# A minibinder on the edge strand and helix of a GNAT acetyltransferase

The starting design is a 73-residue minibinder that lies against two neighbouring features of its target, a GNAT family acetyltransferase from Bacteroidota: the N-terminal strand and a helix. All structures and binding outcomes described here come from computation rather than measurement.

Target sequence: MNYTIKDISATEAYTVRHPVLRNGKPIDSCIFDGDNLSSTFHLGVFIDNKLVGVCSFFKCNHQLLTEEFQYQLRGMAVLNTYQNKGLGNVILNYGETLLKEKNMNVIWCNAREKALNFYKKMGYKIIGEPFNIKDIGLHYVMWKKL

Starting binder: MKFKKKNAYERLEIAKELLKEKGKGPIEVFLKELKQKDGKQIAKIKYIDKNGEERRANVIFYKDGTVKIEFLN

Structure prediction before any mutation:
């Protein structure tokens, strides 16, 4: 499968983030605090020049992780018709490479239960207890040493 | 040494070594884009050369393990 991965703007990320993660809600519901900080970056994967998958990386430490230099992954989303084709894998691998270039120690995310197998296959591990987010469901903190 | 599989980080490290072999002495290398096309991967990079100047190149990874670099400036 032919694809291109590169940095994108926060505005571009919303075009995938919204229909996948916030469908049926106001567009503002897909805006995350820190989307425009200089330490934040957003990635997109393109098929035939169409943006079909996104994820975003925030400089943020989790209290259960002791490493000093951490990034949080948020907004992992692939358009429904492009799912299960390995696109999430390649875009996340690219982002992890950029974090290694930045000498970061750890990447972590709040993973929905349905995404656990994806992150486990990418080498992420669970830490701490599962938690519920009202109206969304069961989540796990998952992390990976870089 | 044999590489079992090459991820994006390993490809970037190969790019750094190629730049050294070509006498560019990079101070810093940045991955800017990764394209997969027809079974090969093309990494677009920016690097700061030994003279502190910003340069761009494509590093092309072929299926057969061949690696080539194309200087853009």
């Amino acid at each position: 499968m032919n694809y291109t991965i590169k940095d994108i703007s926060a505005t571009e990320a919303y075009t995938v983030r919204h229909p996948v993660l916030r469908n049926g809600k106001p567009i503002d519901s897909c805006i995350f605090d820190g989307d425009n900080l200089s330490s934040t970056f957003h990635l997109g994967v393109f098929i035939d020049n169409k943006l079909v998958g996104v994820c975003s990386f925030f400089k943020c430490n989790h209290q259960l992780l002791t490493e000093e230099f951490q990034y949080q992954l948020r907004g992992m989303a692939v358009l429904n018709t492009y799912q299960n084709k390995g696109l999430g894998n390649v875009i996340l691998n690219y982002g992890e490479t950029l974090l290694k270039e930045k000498n970061m120690n750890v990447i972590w995310c709040n993973a929905r239960e349905k995404a656990l197998n994806f992150y486990k296959k990418m080498g992420y591990k669970i830490i701490g207890e599962p938690f519920n987010i009202k109206d969304i469901g069961l989540h796990y903190v998952m992390w990976k040493k870089l | 040494m044999k590489f079992k599989k090459k991820n994006a980080y390993e490809r970037l490290e190969i790019a750094k070594e190629l730049l050294k072999e070509k006498g560019k002495g990079p101070i810093e290398v940045f991955l800017k884009e990764l394209k997969q096309k027809d079974g090969k991967q093309i990494a677009k990079i920016k690097y700061i050369d030994k003279n502190g100047e910003e340069r761009r190149a494509n590093v092309i990874f072929y299926k057969d393990g061949t690696v080539k670099i194309e200087f853009l400036n």

The binder's first strand pairs with the target's N-terminal strand, binder L34 and Q36 making backbone hydrogen bonds with target I5 and Y3. Binder residues 31 to 34 also meet Y94 on the target helix. From the binder's own helix, A8, Y9 and L12 reach target N93, T97, K100 and E101. Each mutant is made from, and compared with, the best design so far, called the reference.

## The paired strands

Consider E to N at position 33, L to P at 34 and Q to G at 36. Binder E33 rests against target T4 and K6, while L34 and Q36 pair with the target strand. Relative to the reference, predicted affinity is greatly lowered, and no reliable bound arrangement emerges. Proline lacks an amide hydrogen and glycine loosens a strand, so the pairing plausibly fails, though the three effects cannot be separated.

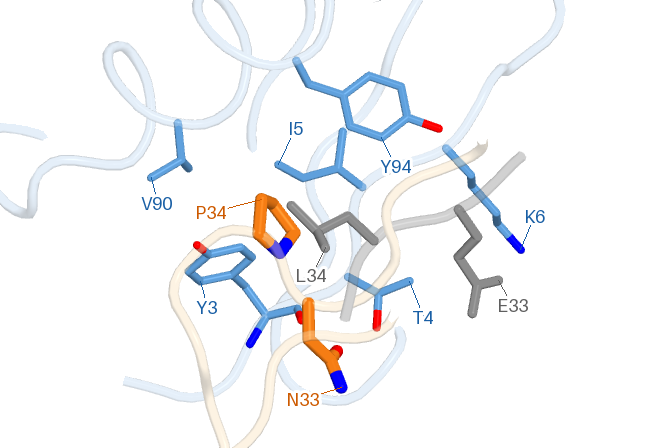
Substitutions E33N and L34P on the reference pose near target T4, I5, K6 and Y94, with old side chains gray, new ones orange and target residues blue. Here and below, any dashes link polar atoms that lie close in one sampled model; the description keeps to bonds found in a majority of the models.

The next mutant has only E to L at position 33, where the glutamate touches target T4 and K6 and its backbone hydrogen-bonds to Y94. This leaves a much weaker predicted binder, with no dependable placement on the target. A long, polar, acidic side chain probably suits the neighbouring threonine and lysine better than a hydrocarbon does.

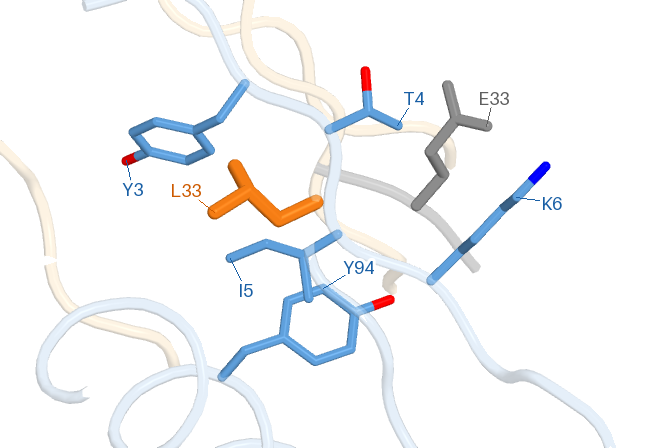
E33L laid onto the reference pose beside target T4, K6 and Y94.

Another mutant combines L to N at position 12, E to I at 33 and K to T at 37. Binder L12 lies against target E101, E33 against T4 and K6, and K37 only grazes N2. Predicted binding deteriorates sharply, and the complex is too uncertain to interpret. A second hydrophobic residue at 33 could account for this, but the other substitutions may contribute.

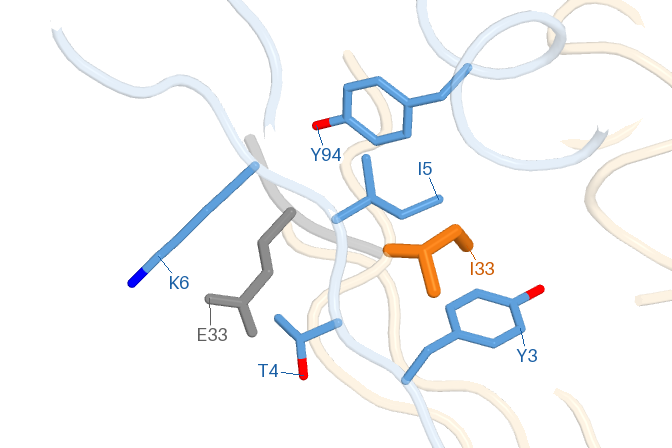
E33I laid onto the reference pose near target T4, K6 and Y94.

Consider L to E at position 31 with L to Q at 34. Both binder leucines press against target Y94. Computed affinity falls far below that of the reference, and the binder finds no convincing position. Polar side chains are likely to be poor substitutes for leucine as cover for the tyrosine ring.

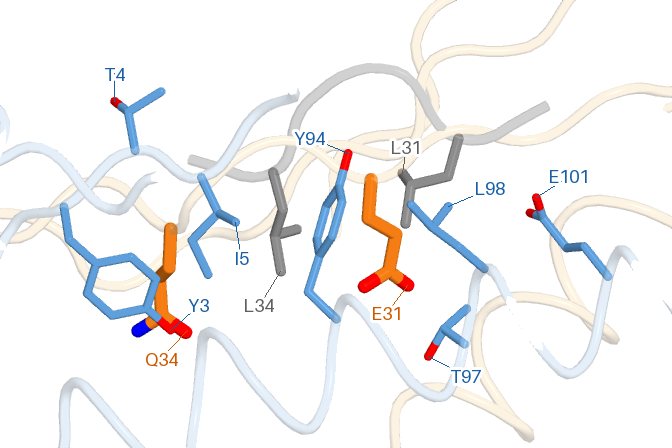
L31E and L34Q on the reference pose, with target I5, Y94, L98 and E101.

## The binder's third strand

Y to K at position 62 replaces a residue with no persistent target contact. It leaves the binder a stronger one in the prediction, and this mutant becomes the reference. K62 makes no steady contact either, so the interface does not explain the gain.

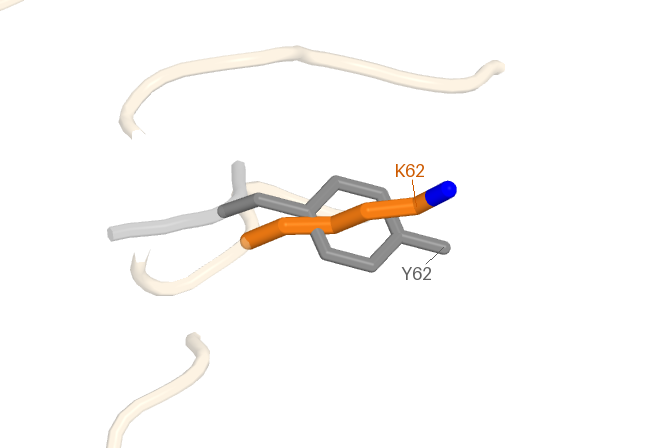
Y62K, with no target residue near enough to be drawn.

## The two ends of the strand contact

The next substitutions are L to F at position 31 and Q to E at 36. Binder L31 touches target Y94, while Q36 lies against Y3 and hydrogen-bonds through its side chain to the backbone of M1. Modelled binding deteriorates greatly.

F31 reaches target T97 and E101 as well as Y94. E36 keeps the backbone pairing and adds a hydrogen bond to Y3, but loses the one to M1. The binder helix also rearranges its contacts: Y9 leaves target T97, while A8 and R11 gain contacts with N93 or T97. The extra contacts evidently do not compensate, perhaps because glutamate cannot donate a hydrogen bond as glutamine does.

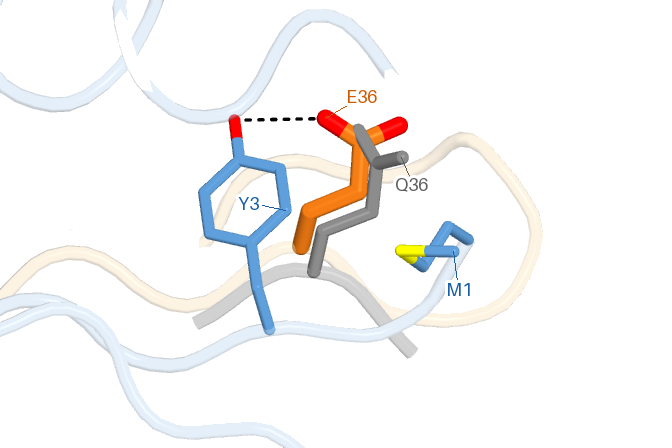
Q36E beside target M1 and Y3.

Consider the same sites with L to I at position 31 and Q to M at 36, replacing the residues that meet target Y94, Y3 and M1. Predicted affinity is again greatly lowered. I31 still touches Y94 and M36 still pairs with Y3, but the M1 bond disappears, as do hydrogen bonds from binder A8, K32 and Q41. Both mutants lose the M1 bond, suggesting that the glutamine amide matters, although both also alter position 31.

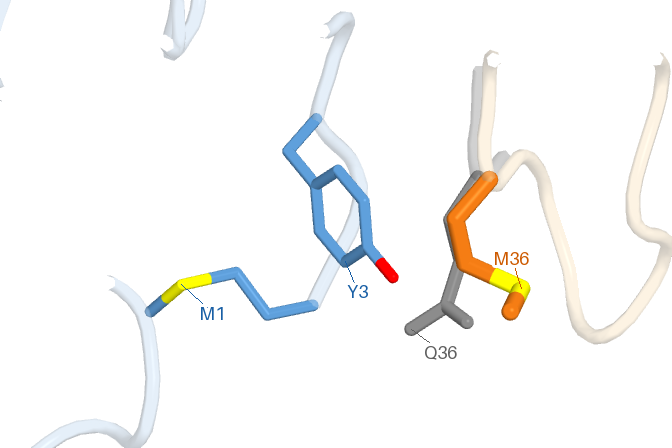
Q36M beside target M1 and Y3.

## Helix against helix

This mutant carries L to F at position 12, I to T at 14 and G to K at 25. Only L12 has steady contacts, with target T97 and E101. The substitutions leave a stronger predicted binder, and all three pass into the reference. F12 keeps the same partners, T14 and K25 stay clear of the target, and binder A8 now nestles against target N93 and Y94. The broader ring may seat the helices more snugly, but it cannot be credited alone.

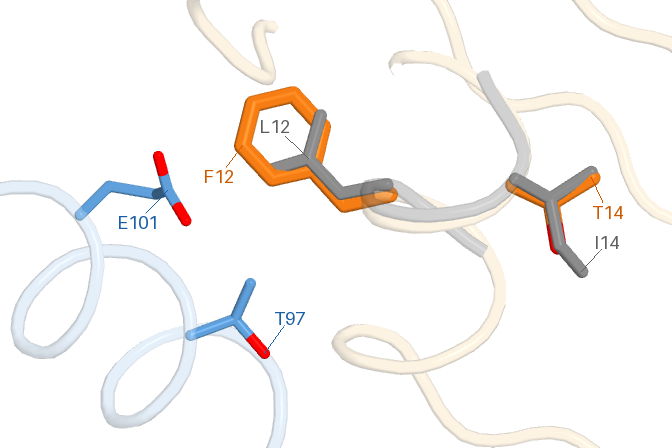
L12F and I14T, with target T97 and E101.

## The target's N-terminus and the adjoining strand contacts

Next come Q to G at position 36 and D to K at 38. Binder Q36 holds target M1 and Y3, and D38 now hydrogen-bonds to N2 through both backbone and side chain. Predicted binding deteriorates severely, without a trustworthy docked structure. Removing the amide and reversing the charge probably undoes the polar contacts at this end of the strand.

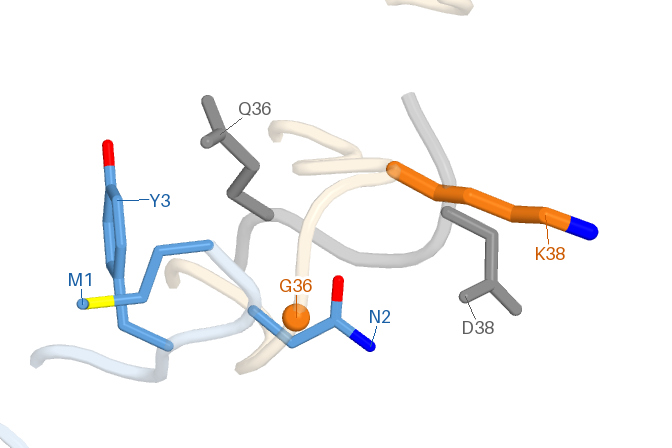
Q36G and D38K on the reference pose near target M1, N2 and Y3.

Consider F to L at position 3, L to W at 31 and L to E at 34. Binder F3 has no regular target partner, L31 now touches target Y94 and L98, and L34 lies against Y94. Expected affinity is lowered by a wide margin, and the binding mode is unresolved. Tryptophan may crowd the helix, while glutamate would bring a charge against the tyrosine ring.

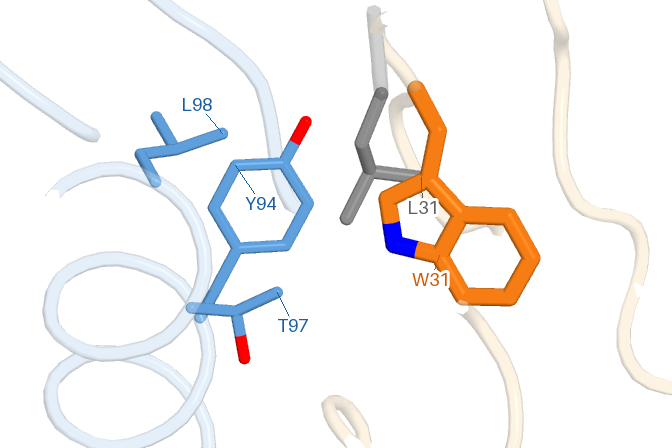
L31W on the reference pose beside target Y94, T97 and L98.

D to H at position 38 changes only the binder aspartate that hydrogen-bonds to target N2. It leaves a far weaker binder by prediction, with no well-defined complex. Like lysine, histidine is larger and lacks the negative charge, so a compact carboxylate seems important, whether for meeting N2 or for shaping the binder's loop.

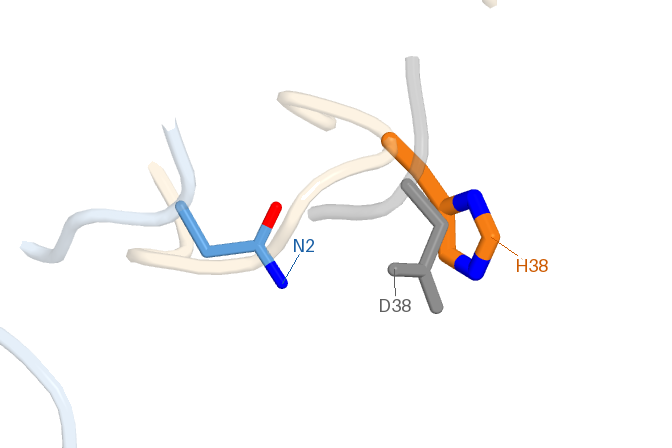
D38H laid onto the reference pose next to target N2.

## Around the helical contact

I to L at position 27 alters a residue of the binder's first strand that has no lasting target contact. Predicted binding remains comparable, and the reference is unchanged. L27 also stays off the interface, as might be expected of a conservative exchange there.

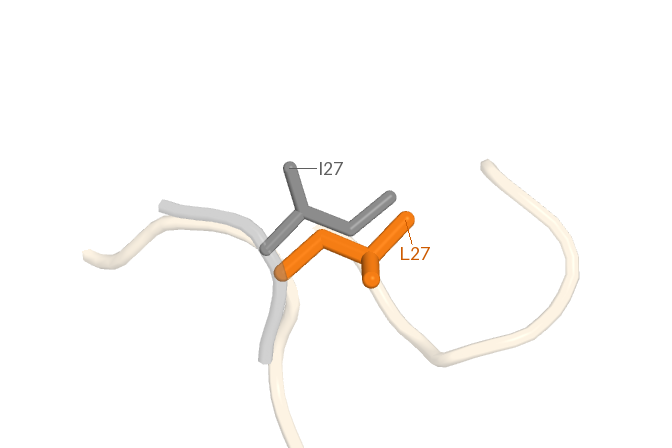
I27L, with no target residue within drawing distance.

Consider F to I at position 3, A to F at 8 and F to I at 12. Binder F3 is away from the interface, A8 fits against target N93 and Y94, and F12 covers T97 and E101. Modelled affinity is greatly lowered. F8 adds a contact with T97 but loses the backbone hydrogen bond to N93, and I12 no longer reaches E101. Binder N7 loses touch with N93, and Y9 loses its bond to T97. A bulky ring at 8 may wedge the helices apart, though the smaller residue at 12 could share the blame.

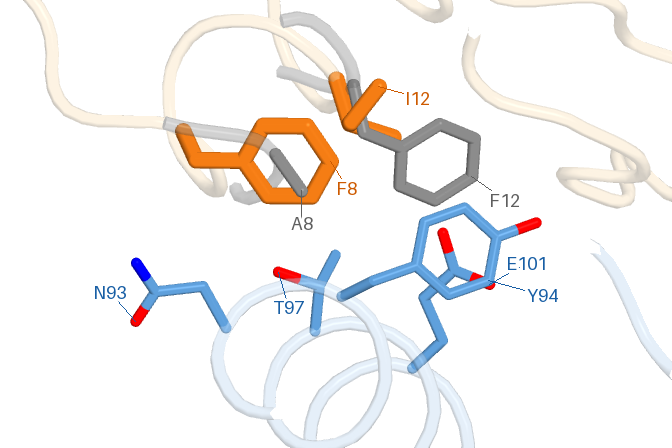
A8F and F12I against target N93, Y94, T97 and E101.

## The middle of the strand and the interface margins

The next mutant has K to E at position 32 and E to Q at 33. Both original residues hydrogen-bond to target Y94 through their backbones, and E33 also touches T4 and K6. The pair leaves a weaker predicted binder, though the loss is smaller than with the other replacements at 33. All these contacts survive, and binder K35 settles against T4. Glutamine may preserve the fit of glutamate while giving up an attraction to target K6, but the charge reversal at 32 could also be responsible.

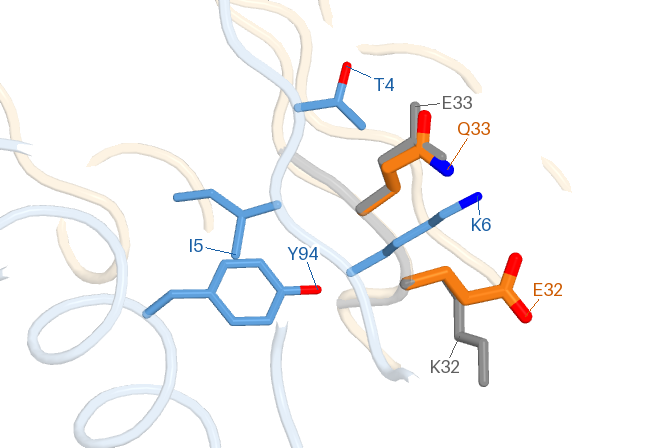
K32E and E33Q near target T4, I5, K6 and Y94.

K to E at position 2 reverses a charge near the binder's N-terminus, where there is no stable target contact. Computed binding remains comparable, and the substitution is not kept. E2 finds no partner either, which probably explains the indifference.

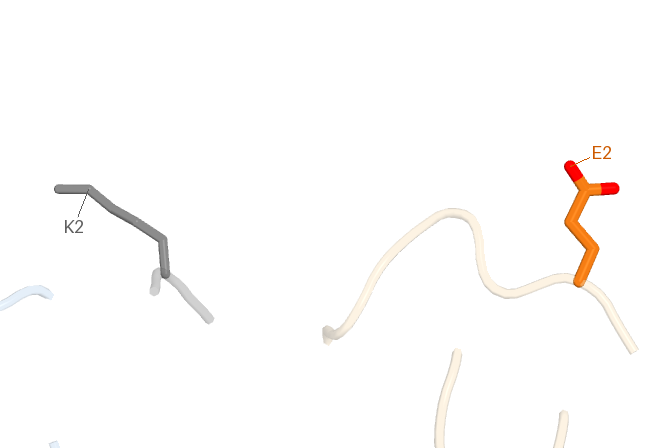
K2E, with the reference binder laid onto the mutant's pose and no target residue close enough to draw.

Consider K to M at position 16 with L to F at both 31 and 34. In the reference, binder K16 forms a salt bridge with target E101, both leucines touch Y94, and L31 also reaches L98. Predicted affinity drops steeply, and no credible pose is found. Methionine cannot make the salt bridge, and two added rings may overfill the space around Y94.

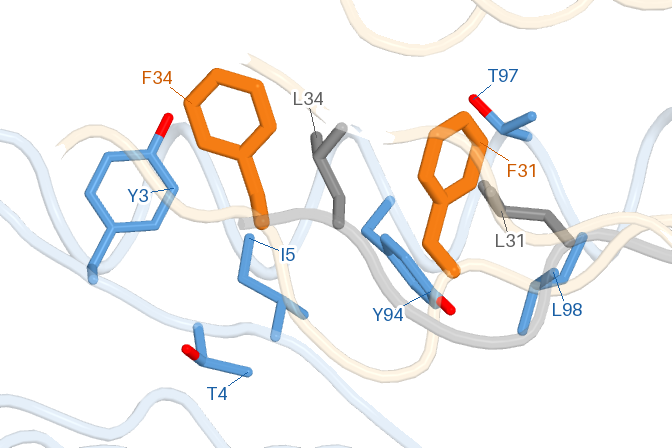
L31F and L34F on the reference pose, with target I5, Y94, T97 and L98.

R to Q at position 11 comes with K to Q at 35. Binder R11 has no consistent target contact, and K35 merely brushes target Y3 and T4. The pair leaves the binder stronger in the prediction and is carried forward. Q11 remains clear of the target, while Q35 lies against T4. Closer packing along the strand may help, as may the reduced positive charge, but neither substitution is tested alone.

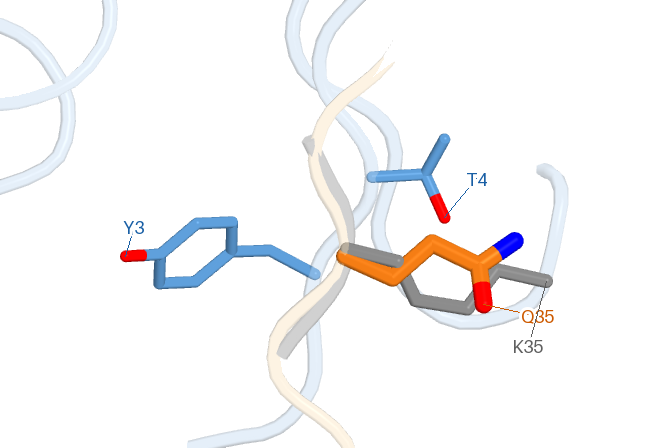
K35Q beside target Y3 and T4.

## What the target asks of a binder

This mutant is the best design overall, with a confidently modelled interface and far better predicted binding than the start. It carries R to Q at position 11, L to F at 12, I to T at 14, G to K at 25, K to Q at 35 and Y to K at 62.

Final binder: MKFKKKNAYEQFETAKELLKEKGKKPIEVFLKELQQKDGKQIAKIKYIDKNGEERRANVIFKKDGTVKIEFLN

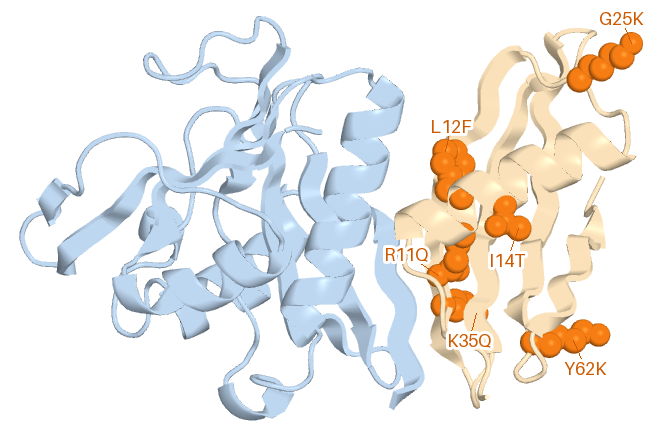
The whole final complex, with the target pale blue, the binder pale orange and side chains that differ from the start as orange spheres.

The predictions favor an intact strand pairing, with binder positions 34 and 36 bonded to the backbone of target I5 and Y3. The clearest side-chain preferences, each supported by a single substitution, are glutamate at 33 beside target T4 and K6, and aspartate at 38 beside N2. Evidence from combined substitutions supports leucines at 31 and 34 around target Y94, glutamine at 36 for the M1 backbone, and possibly glutamine at 35 against T4.

On the binder helix, the predictions favor a small residue at 8 against target N93 and Y94, phenylalanine at 12 over T97 and E101, and lysine at 16 to pair with E101. They argue against proline or glycine in the paired strand, hydrophobic residues at 33, larger non-acidic residues at 38, and polar or bulky replacements for the two leucines. Positions away from the target are generally more forgiving, and can affect predicted binding in ways that contacts alone do not explain.